The target is a bacterial Asp23/Gls24 family envelope stress response protein.

Target sequence: MSDLHVDGMGVSAGVVETIVAIATQEVDGVASVGSAKVSGLRGMISNKVSGNTGIDVHIGENDHLTIAVHIVALYGAVLPELAESVRAAISDAVTTQVGAHIDSIDVYVEGLKRDR

Starting antibody Fv, numbered sequentially along each chain: VH: EVQLQESGPSLVKPSQTLSLTCSVTGDSNFLFAWSWIRKFPGNKLEYMGYINLIGRKVYHPSLKSRISITRDTSKNQYYLQLNSVTTEDTATYYCARGRKHYWGQGTSVTVSS VL: DIVLTQSPATLSVTPGDSVSLSCRASQSVGALLHWYQQKSHESPRLLIKYAFQKVSGIPSRFSGSGSGTDFTLSINSVETEDFGMYFCQQSHSGPFTFGGGTKLEIK

Structure prediction before any mutation:
Amino acid sequence: MSDLHVDGMGVSAGVVETIVAIATQEVDGVASVGSAKVSGLRGMISNKVSGNTGIDVHIGENDHLTIAVHIVALYGAVLPELAESVRAAISDAVTTQVGAHIDSIDVYVEGLKRDR
Amino acid sequence: EVQLQESGPSLVKPSQTLSLTCSVTGDSNFLFAWSWIRKFPGNKLEYMGYINLIGRKVYHPSLKSRISITRDTSKNQYYLQLNSVTTEDTATYYCARGRKHYWGQGTSVTVSS
Amino acid sequence: DIVLTQSPATLSVTPGDSVSLSCRASQSVGALLHWYQQKSHESPRLLIKYAFQKVSGIPSRFSGSGSGTDFTLSINSVETEDFGMYFCQQSHSGPFTFGGGTKLEIK
């Protein structure tokens, strides 16, 4: 089941992942979406599989979403507050853009980065 | 940088249709909801409605019978139509993107005979 | 639709005072409550998103708190540029709604 069905329209998991990525990147304290570092290895093939590396969307039988997002946080961010902000931003974006119900949003902090 | 600019008439007669255009430049795509908001004399804001990714439109209930929000993604333009206007529709009209980081400058519309 | 009630309607203060502006929702909006400032002749400016997250570039004297139905915008040591209108807005349920606003004015 690769499509979410809303109002008679199919929305691919890839589109949902893109919405999630954009919403996550807009949160202050998020340096990037995805793994902290894959050291330039071309073994980053997994980065190409989903179209939005670091975001997993599962579409359940009832068209409810389960979302996992992996981020690199800016150094100095208060991580519990950052995670709550990311969850709120994703919920806001998905509800507004697609109108789908979300069962859970899990935020994984994969690393830290200085702003400069 | 994303920029939004509203355009349209500054004066509309009662009972006519108000038509406004939001032109978007910079980084825009259909993955955002695009909103119309107005500010009345007396500093009251009303969220008129939005159009989302899938083309779904959500309107303020008081406007539902006379509002239409549409888009042309090939032109990066978003449109507001408000039918059967009265003097109570006199306001500054804004377009805004998604999580409301980007607002247009606003366009002042007066409804008067 | 969700009604947002802001209080007080007008708040007269001297620069340097600390203030709190209230926004109460008619039903829970979770954390999907945002604060805007609008000065004369300007477009609204987003200050706080998701109840407490300060937007980049917003001075540290601004902070937000609350969840569910009761929300507060705090300004520690008001500066002269802070006078203007303040609005809360919910994005929990369509149609999205604004509060009626609080005018922050010089005493």

All structures and binding effects here come from predicting and scoring complexes, not from measurement.

The first mutant has leucine in place of heavy-chain Ile54, which rests against target Met9, and isoleucine in place of light-chain Phe96, which grazes target Thr96. It ranks about level with the starting design, which remains the reference, the design to build on and compare against. Leu54 keeps the Met9 contact, as suits a similar aliphatic side chain, and Ile96 makes no lasting contact.

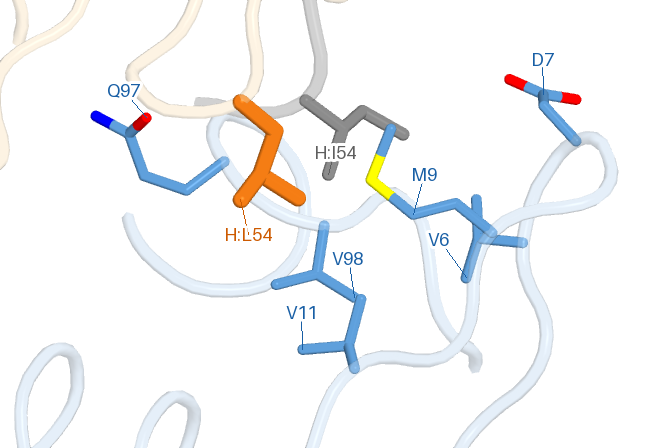
Leucine (orange) in place of heavy-chain Ile54 (gray), with target residues including Met9 and Val11 in blue. These views use one predicted model apiece and draw its polar contacts as dashes; the text goes by what most predictions agree on, which may be fewer bonds.

The second mutant puts phenylalanine in place of heavy-chain Ile54, beside target Met9, and asparagine in place of light-chain Gln53, which hydrogen-bonds to the backbone of target Asp28. It comes out ahead in the prediction and becomes the reference. Phe54 reaches beyond Met9 to target Val11, Val15 and Gln97. Asn53 keeps the backbone bond while settling against target Asp28 and Ser85, and light-chain Lys49 gains a salt bridge to Asp28. The ring probably covers the hydrophobic patch more fully, though either mutation could supply the gain.

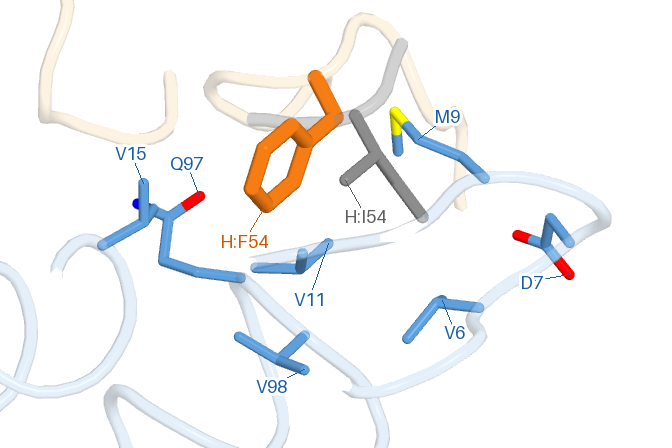
Phenylalanine in place of heavy-chain Ile54, with target Met9, Val11, Val15 and Gln97.

Next, lysine goes in place of both heavy-chain Asn29 and light-chain His34, neither in steady contact with the target. The prediction hardly moves. Lys29 stays unengaged, while Lys34 forms a salt bridge with target Asp92. Contacts lost at heavy-chain Leu53 and Phe54 may offset that attraction.

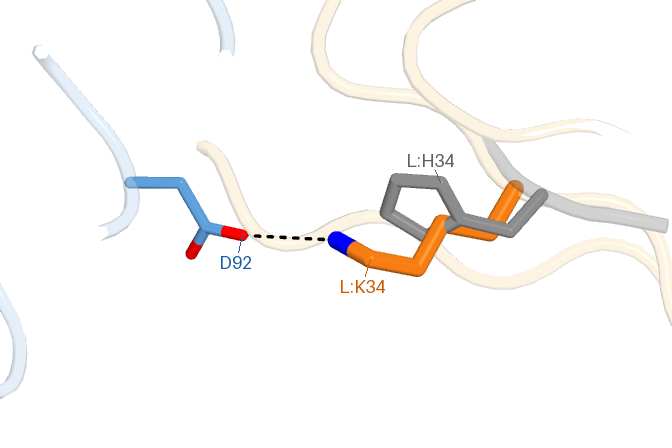
Lysine in place of light-chain His34, with target Asp92.

Tyrosine in place of the unengaged heavy-chain Asn29 is paired with arginine in place of light-chain Tyr50, which lies across target Ala88, Ala89 and Asp92 and hydrogen-bonds to the aspartate. This mutant ranks far worse. Its pose is too uncertain for contacts to be read, but a flexible, charged side chain may be a poor cover for the alanines.

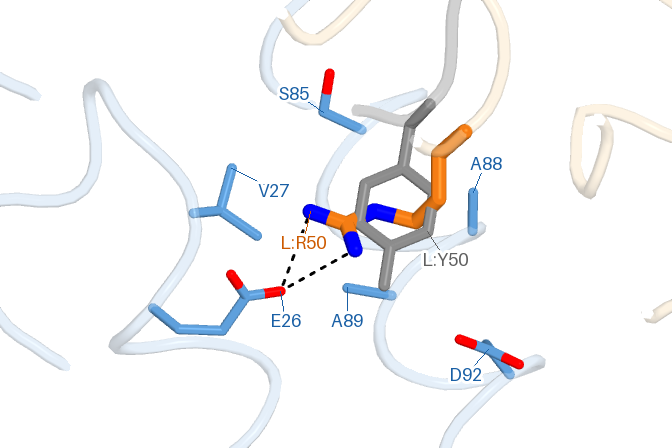
Arginine in place of light-chain Tyr50, with target Ala88, Ala89 and Asp92.

The fifth mutant has leucine in place of heavy-chain Phe54, on the target's Met9 patch, and aspartate in place of light-chain Ser91, a hydrogen-bond partner of target Asp92. The pair is predicted to destabilize the complex greatly. Leu54 still finds hydrophobic partners, but Asp91 sets a negative charge beside Asp92. Repulsion is a likely cause, perhaps compounded by loss of the ring.

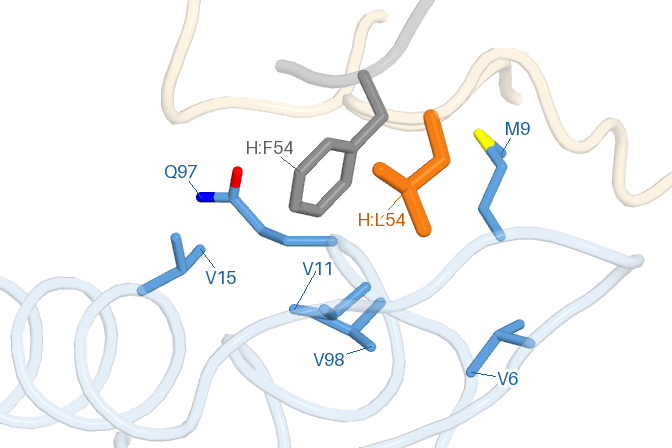
Leucine in place of heavy-chain Phe54, with target Val6, Met9, Val11 and Val98.

In the light chain, Lys49 bonds to the backbone of target Glu26 and pairs with target Asp28, while Phe52 leans on target Glu81 and Glu84. With phenylalanine in place of Lys49 and arginine in place of Phe52, the design is inferior by the score. Arg52 gains a salt bridge to Glu84, apparently too little to repay the polar bonds that Phe49 cannot make.

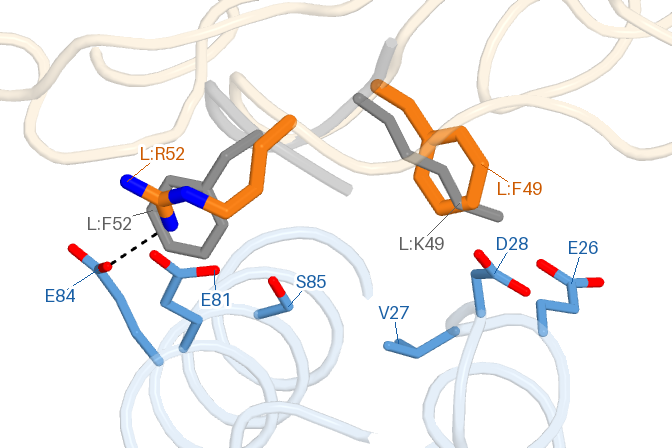
Phenylalanine in place of light-chain Lys49 and arginine in place of light-chain Phe52, with target Glu26, Asp28, Glu81 and Glu84.

Another light-chain mutant combines phenylalanine in place of Leu32 with arginine in place of Tyr50; both original residues touch target Ala88 and Asp92. It comes out far behind in the prediction, with no reliable pose. Since both mutants carrying Arg50 fare this way, suspicion falls on the arginine, although it is not tested alone.

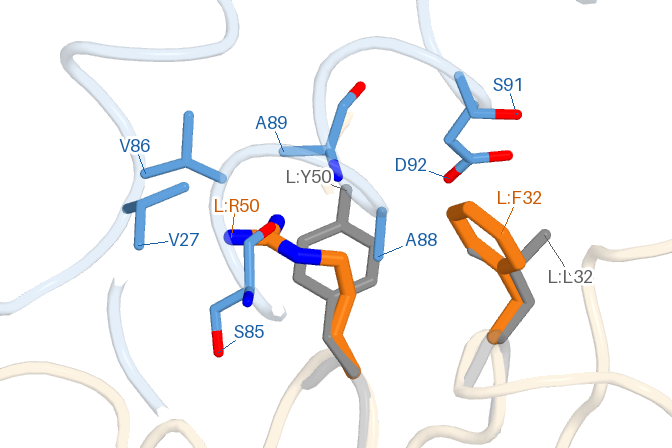
Phenylalanine in place of light-chain Leu32 and arginine in place of light-chain Tyr50, laid onto the reference pose, with target Ala88, Ala89 and Asp92.

The eighth mutant carries leucine in place of heavy-chain Phe32, which contacts target Ile22, and tryptophan in place of light-chain Tyr50, over target Ala88, Ala89 and Asp92. It ranks worse. Trp50 retains the alanine contacts and the hydrogen bond but no longer nestles against Asp92, and Leu32 loses Ile22. Looser packing at either site could be responsible.

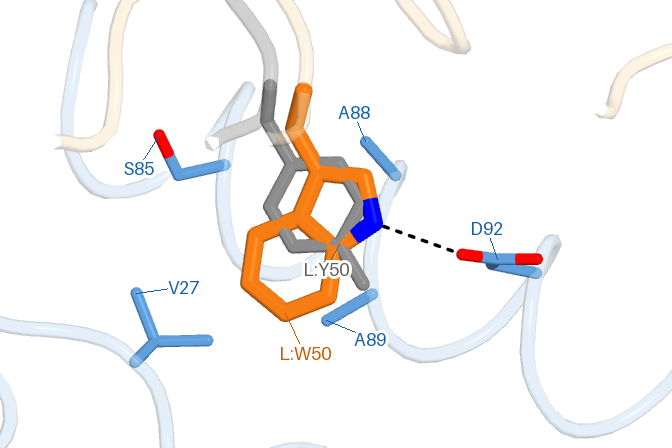
Tryptophan in place of light-chain Tyr50, with target Val27, Ala88, Ala89 and Asp92.

Heavy-chain Asn52 hydrogen-bonds to the backbone of target Thr96 and Gln97, and light-chain Tyr50 to target Asp92. Histidine in place of Asn52, together with phenylalanine in place of that tyrosine, is predicted to destabilize the complex. Both new rings stay against the target, but the hydrogen bonds disappear, suggesting that packing alone is insufficient at one or both sites.

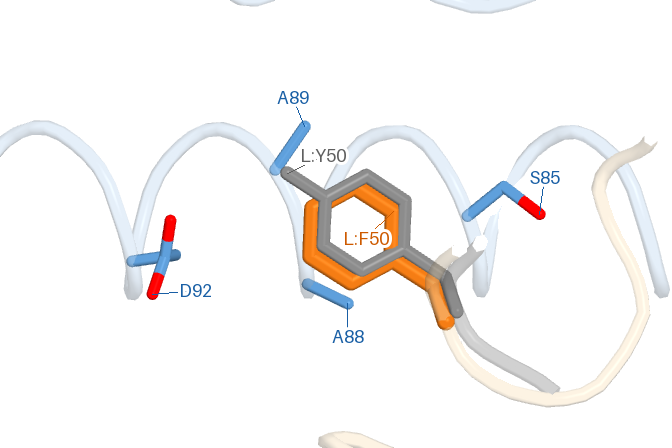
Phenylalanine in place of light-chain Tyr50, with target Ala88, Ala89 and Asp92.

The tenth mutant has valine in place of heavy-chain Ala33, which skims target Thr96 and Gln97, and histidine in place of light-chain Leu32, which rests on target Ala88 and Asp92. It is superior by the score, and both mutations join the reference. Val33 remains marginal, whereas His32 preserves the packing and adds a hydrogen bond to Asp92. Light-chain Tyr50 also picks up target Ser85. A polar partner for the carboxylate is the likeliest explanation, though the valine may contribute.

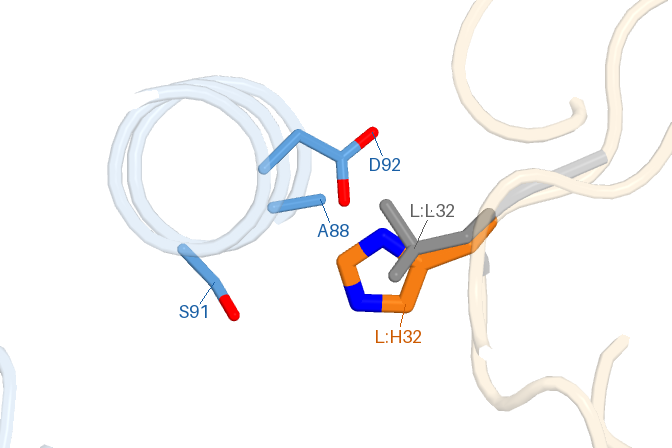
Histidine in place of light-chain Leu32, with target Ala88, Ser91 and Asp92.

Phenylalanine in place of heavy-chain Tyr50, which meets target Thr96, now accompanies lysine in place of light-chain Tyr50, which spans the target helix from Ser85 to Asp92. The result ranks far worse and yields no trustworthy pose. As with arginine, a positive charge seems unable to substitute for the light-chain ring, even near an aspartate.

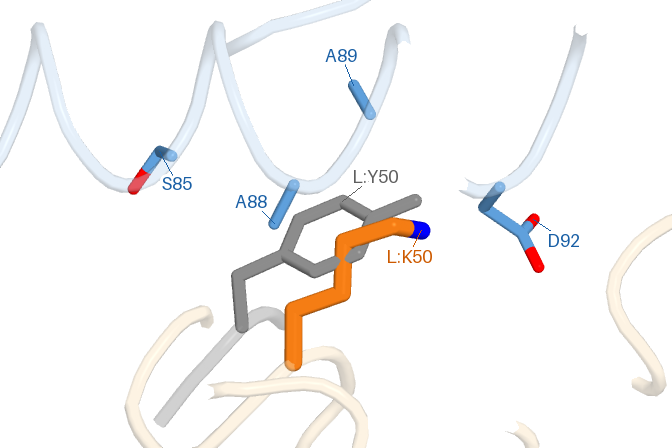
Lysine in place of light-chain Tyr50, with target Ser85, Ala88, Ala89 and Asp92.

The twelfth mutant puts aspartate in place of light-chain Lys49, the partner of target Glu26 and Asp28, and methionine in place of light-chain Phe96, which grazes target Thr96. It comes out behind in the prediction. Met96 is similarly peripheral, but Asp49 loses contact altogether, plausibly because a carboxylate can neither donate the backbone hydrogen bond nor pair with Asp28.

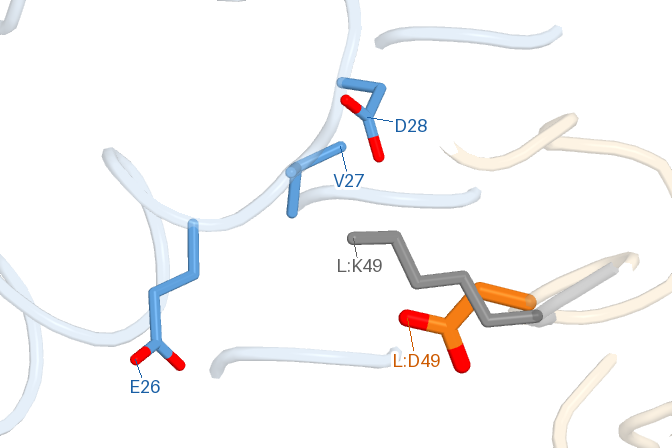
Aspartate in place of light-chain Lys49, with target Glu26, Val27 and Asp28.

In the heavy chain, leucine goes in place of Gly98, which has no regular target partner, and serine in place of Arg99, which lies against target Asp92 in the reference. The score is essentially unchanged. Leu98 brushes target Thr96 and Ser99 hydrogen-bonds to target Glu26, apparently an even trade.

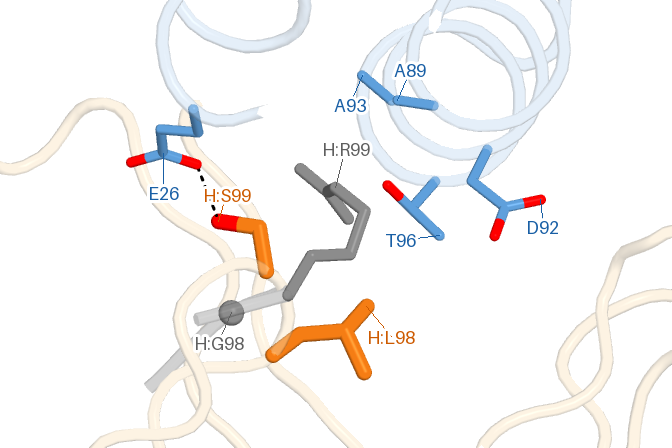
Leucine in place of heavy-chain Gly98 and serine in place of heavy-chain Arg99, with target Glu26, Asp92 and Thr96.

The next heavy-chain mutant has histidine in place of Phe32, which touches target Ile22 and Glu26, and arginine in place of Lys100, which makes no persistent contact. It roughly ties with the reference. Arg100 stays free and His32 only skims target Glu26 and Gln97, so the phenylalanine's packing appears to count for little.

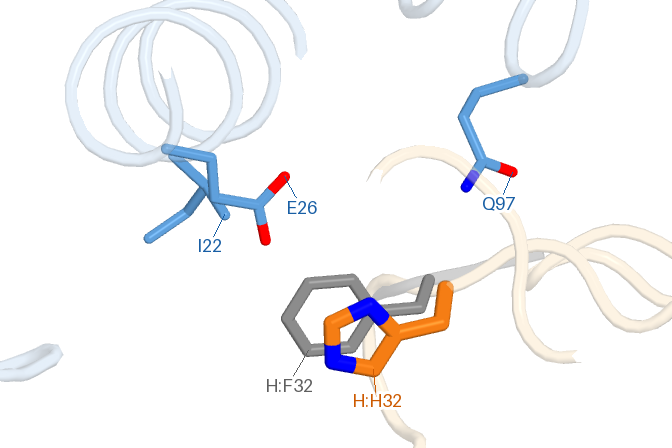
Histidine in place of heavy-chain Phe32, with target Ile22, Glu26 and Gln97.

Glycine in place of the same heavy-chain Phe32 is then combined with tyrosine in place of light-chain Phe52, which contacts target Glu81 and Glu84. Predicted stability stays about the same. Gly32 bonds to target Gln97 through its backbone, and Tyr52 keeps Glu81. The heavy-chain ring again looks dispensable, hinting that tryptophan is the costlier mutation in the eighth mutant.

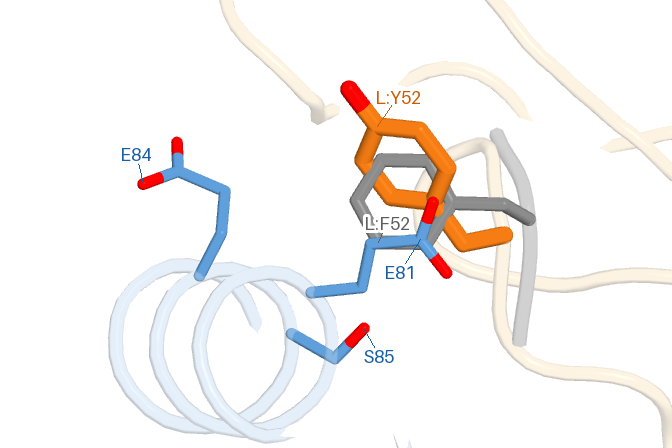
Tyrosine in place of light-chain Phe52, with target Glu81, Glu84 and Ser85.

The sixteenth mutant has tyrosine in place of heavy-chain Phe54, which covers target Met9, Val11 and Gln97, and leucine in place of light-chain Phe96, at the edge of target Thr96. By the score it is far inferior. Tyr54 keeps Met9 and Val11 but loses Gln97, and Leu96 has no stable partner. A hydroxyl may be unwelcome in the nonpolar patch, but these modest contact changes do not explain so large a drop.

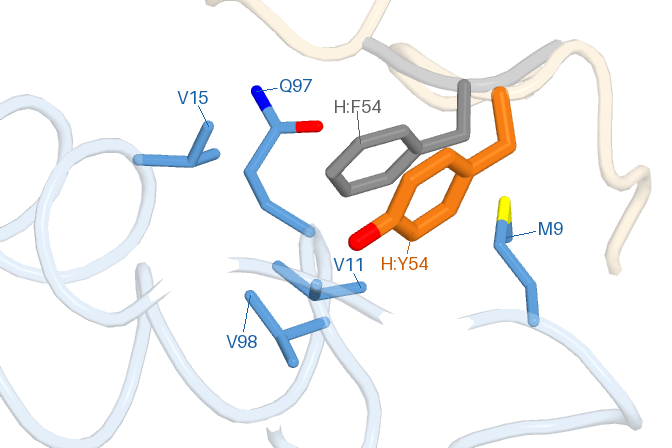
Tyrosine in place of heavy-chain Phe54, with target Met9, Val11 and Gln97.

Threonine in place of heavy-chain Asn52, which bonds to the target backbone at Thr96 and Gln97, is paired with asparagine in place of light-chain Ser56, whose backbone bonds to target Asp28. This mutant ranks worse. Asn56 preserves its bond, while Thr52 makes only glancing contact, probably because it is too short to reproduce the amide's hydrogen bonds.

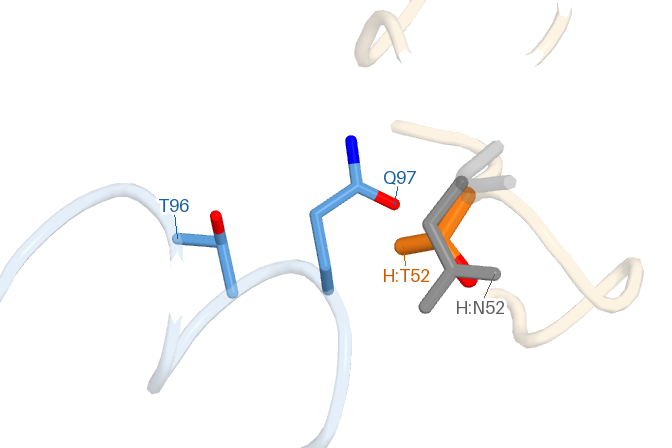
Threonine in place of heavy-chain Asn52, with target Thr96 and Gln97.

The best design overall is the tenth mutant, carrying heavy-chain Val33 and Phe54 with light-chain His32 and Asn53. It ranks far better than the start, and its interface is predicted with confidence.

Final sequence: VH: EVQLQESGPSLVKPSQTLSLTCSVTGDSNFLFVWSWIRKFPGNKLEYMGYINLFGRKVYHPSLKSRISITRDTSKNQYYLQLNSVTTEDTATYYCARGRKHYWGQGTSVTVSS VL: DIVLTQSPATLSVTPGDSVSLSCRASQSVGAHLHWYQQKSHESPRLLIKYAFNKVSGIPSRFSGSGSGTDFTLSINSVETEDFGMYFCQQSHSGPFTFGGGTKLEIK

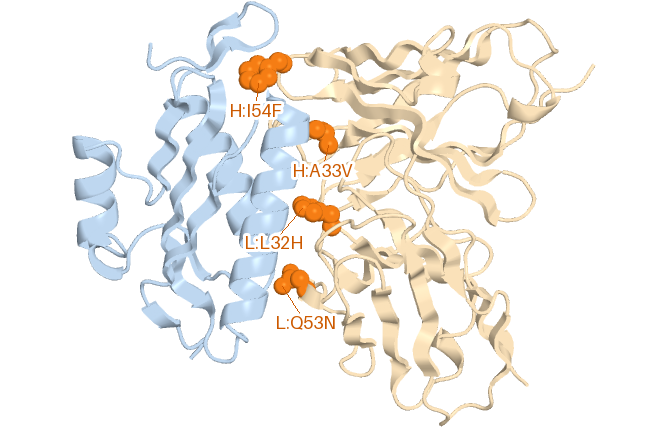
The final complex, with the target pale blue, the binder pale orange and side chains that differ from the start as orange spheres.

The predictions favor a binder that covers target Ala88 and Ala89 while offering hydrogen bonds to target Asp92. Light-chain Tyr50 and His32 do both with polar rings, supported by the hydroxyl of light-chain Ser91. Around target Asp28, they favor a positive charge at light-chain position 49 and a short amide at 53. In the heavy chain, they favor the Asn52 amide against the backbone of target Thr96 and Gln97, and a nonpolar ring at position 54 over target Met9 and Val11. Heavy-chain positions 32 and 98 to 100 appear more tolerant.

Because the mutations come in pairs, individual assignments remain inferences. The predictions argue against replacing light-chain Tyr50, especially with arginine or lysine, placing an acid beside target Asp92, giving up the polar bonds of light-chain Lys49 or heavy-chain Asn52, and possibly adding a hydroxyl to heavy-chain Phe54. On this acidic surface, they favor close packing with well-placed hydrogen bonds over simply adding positive charge.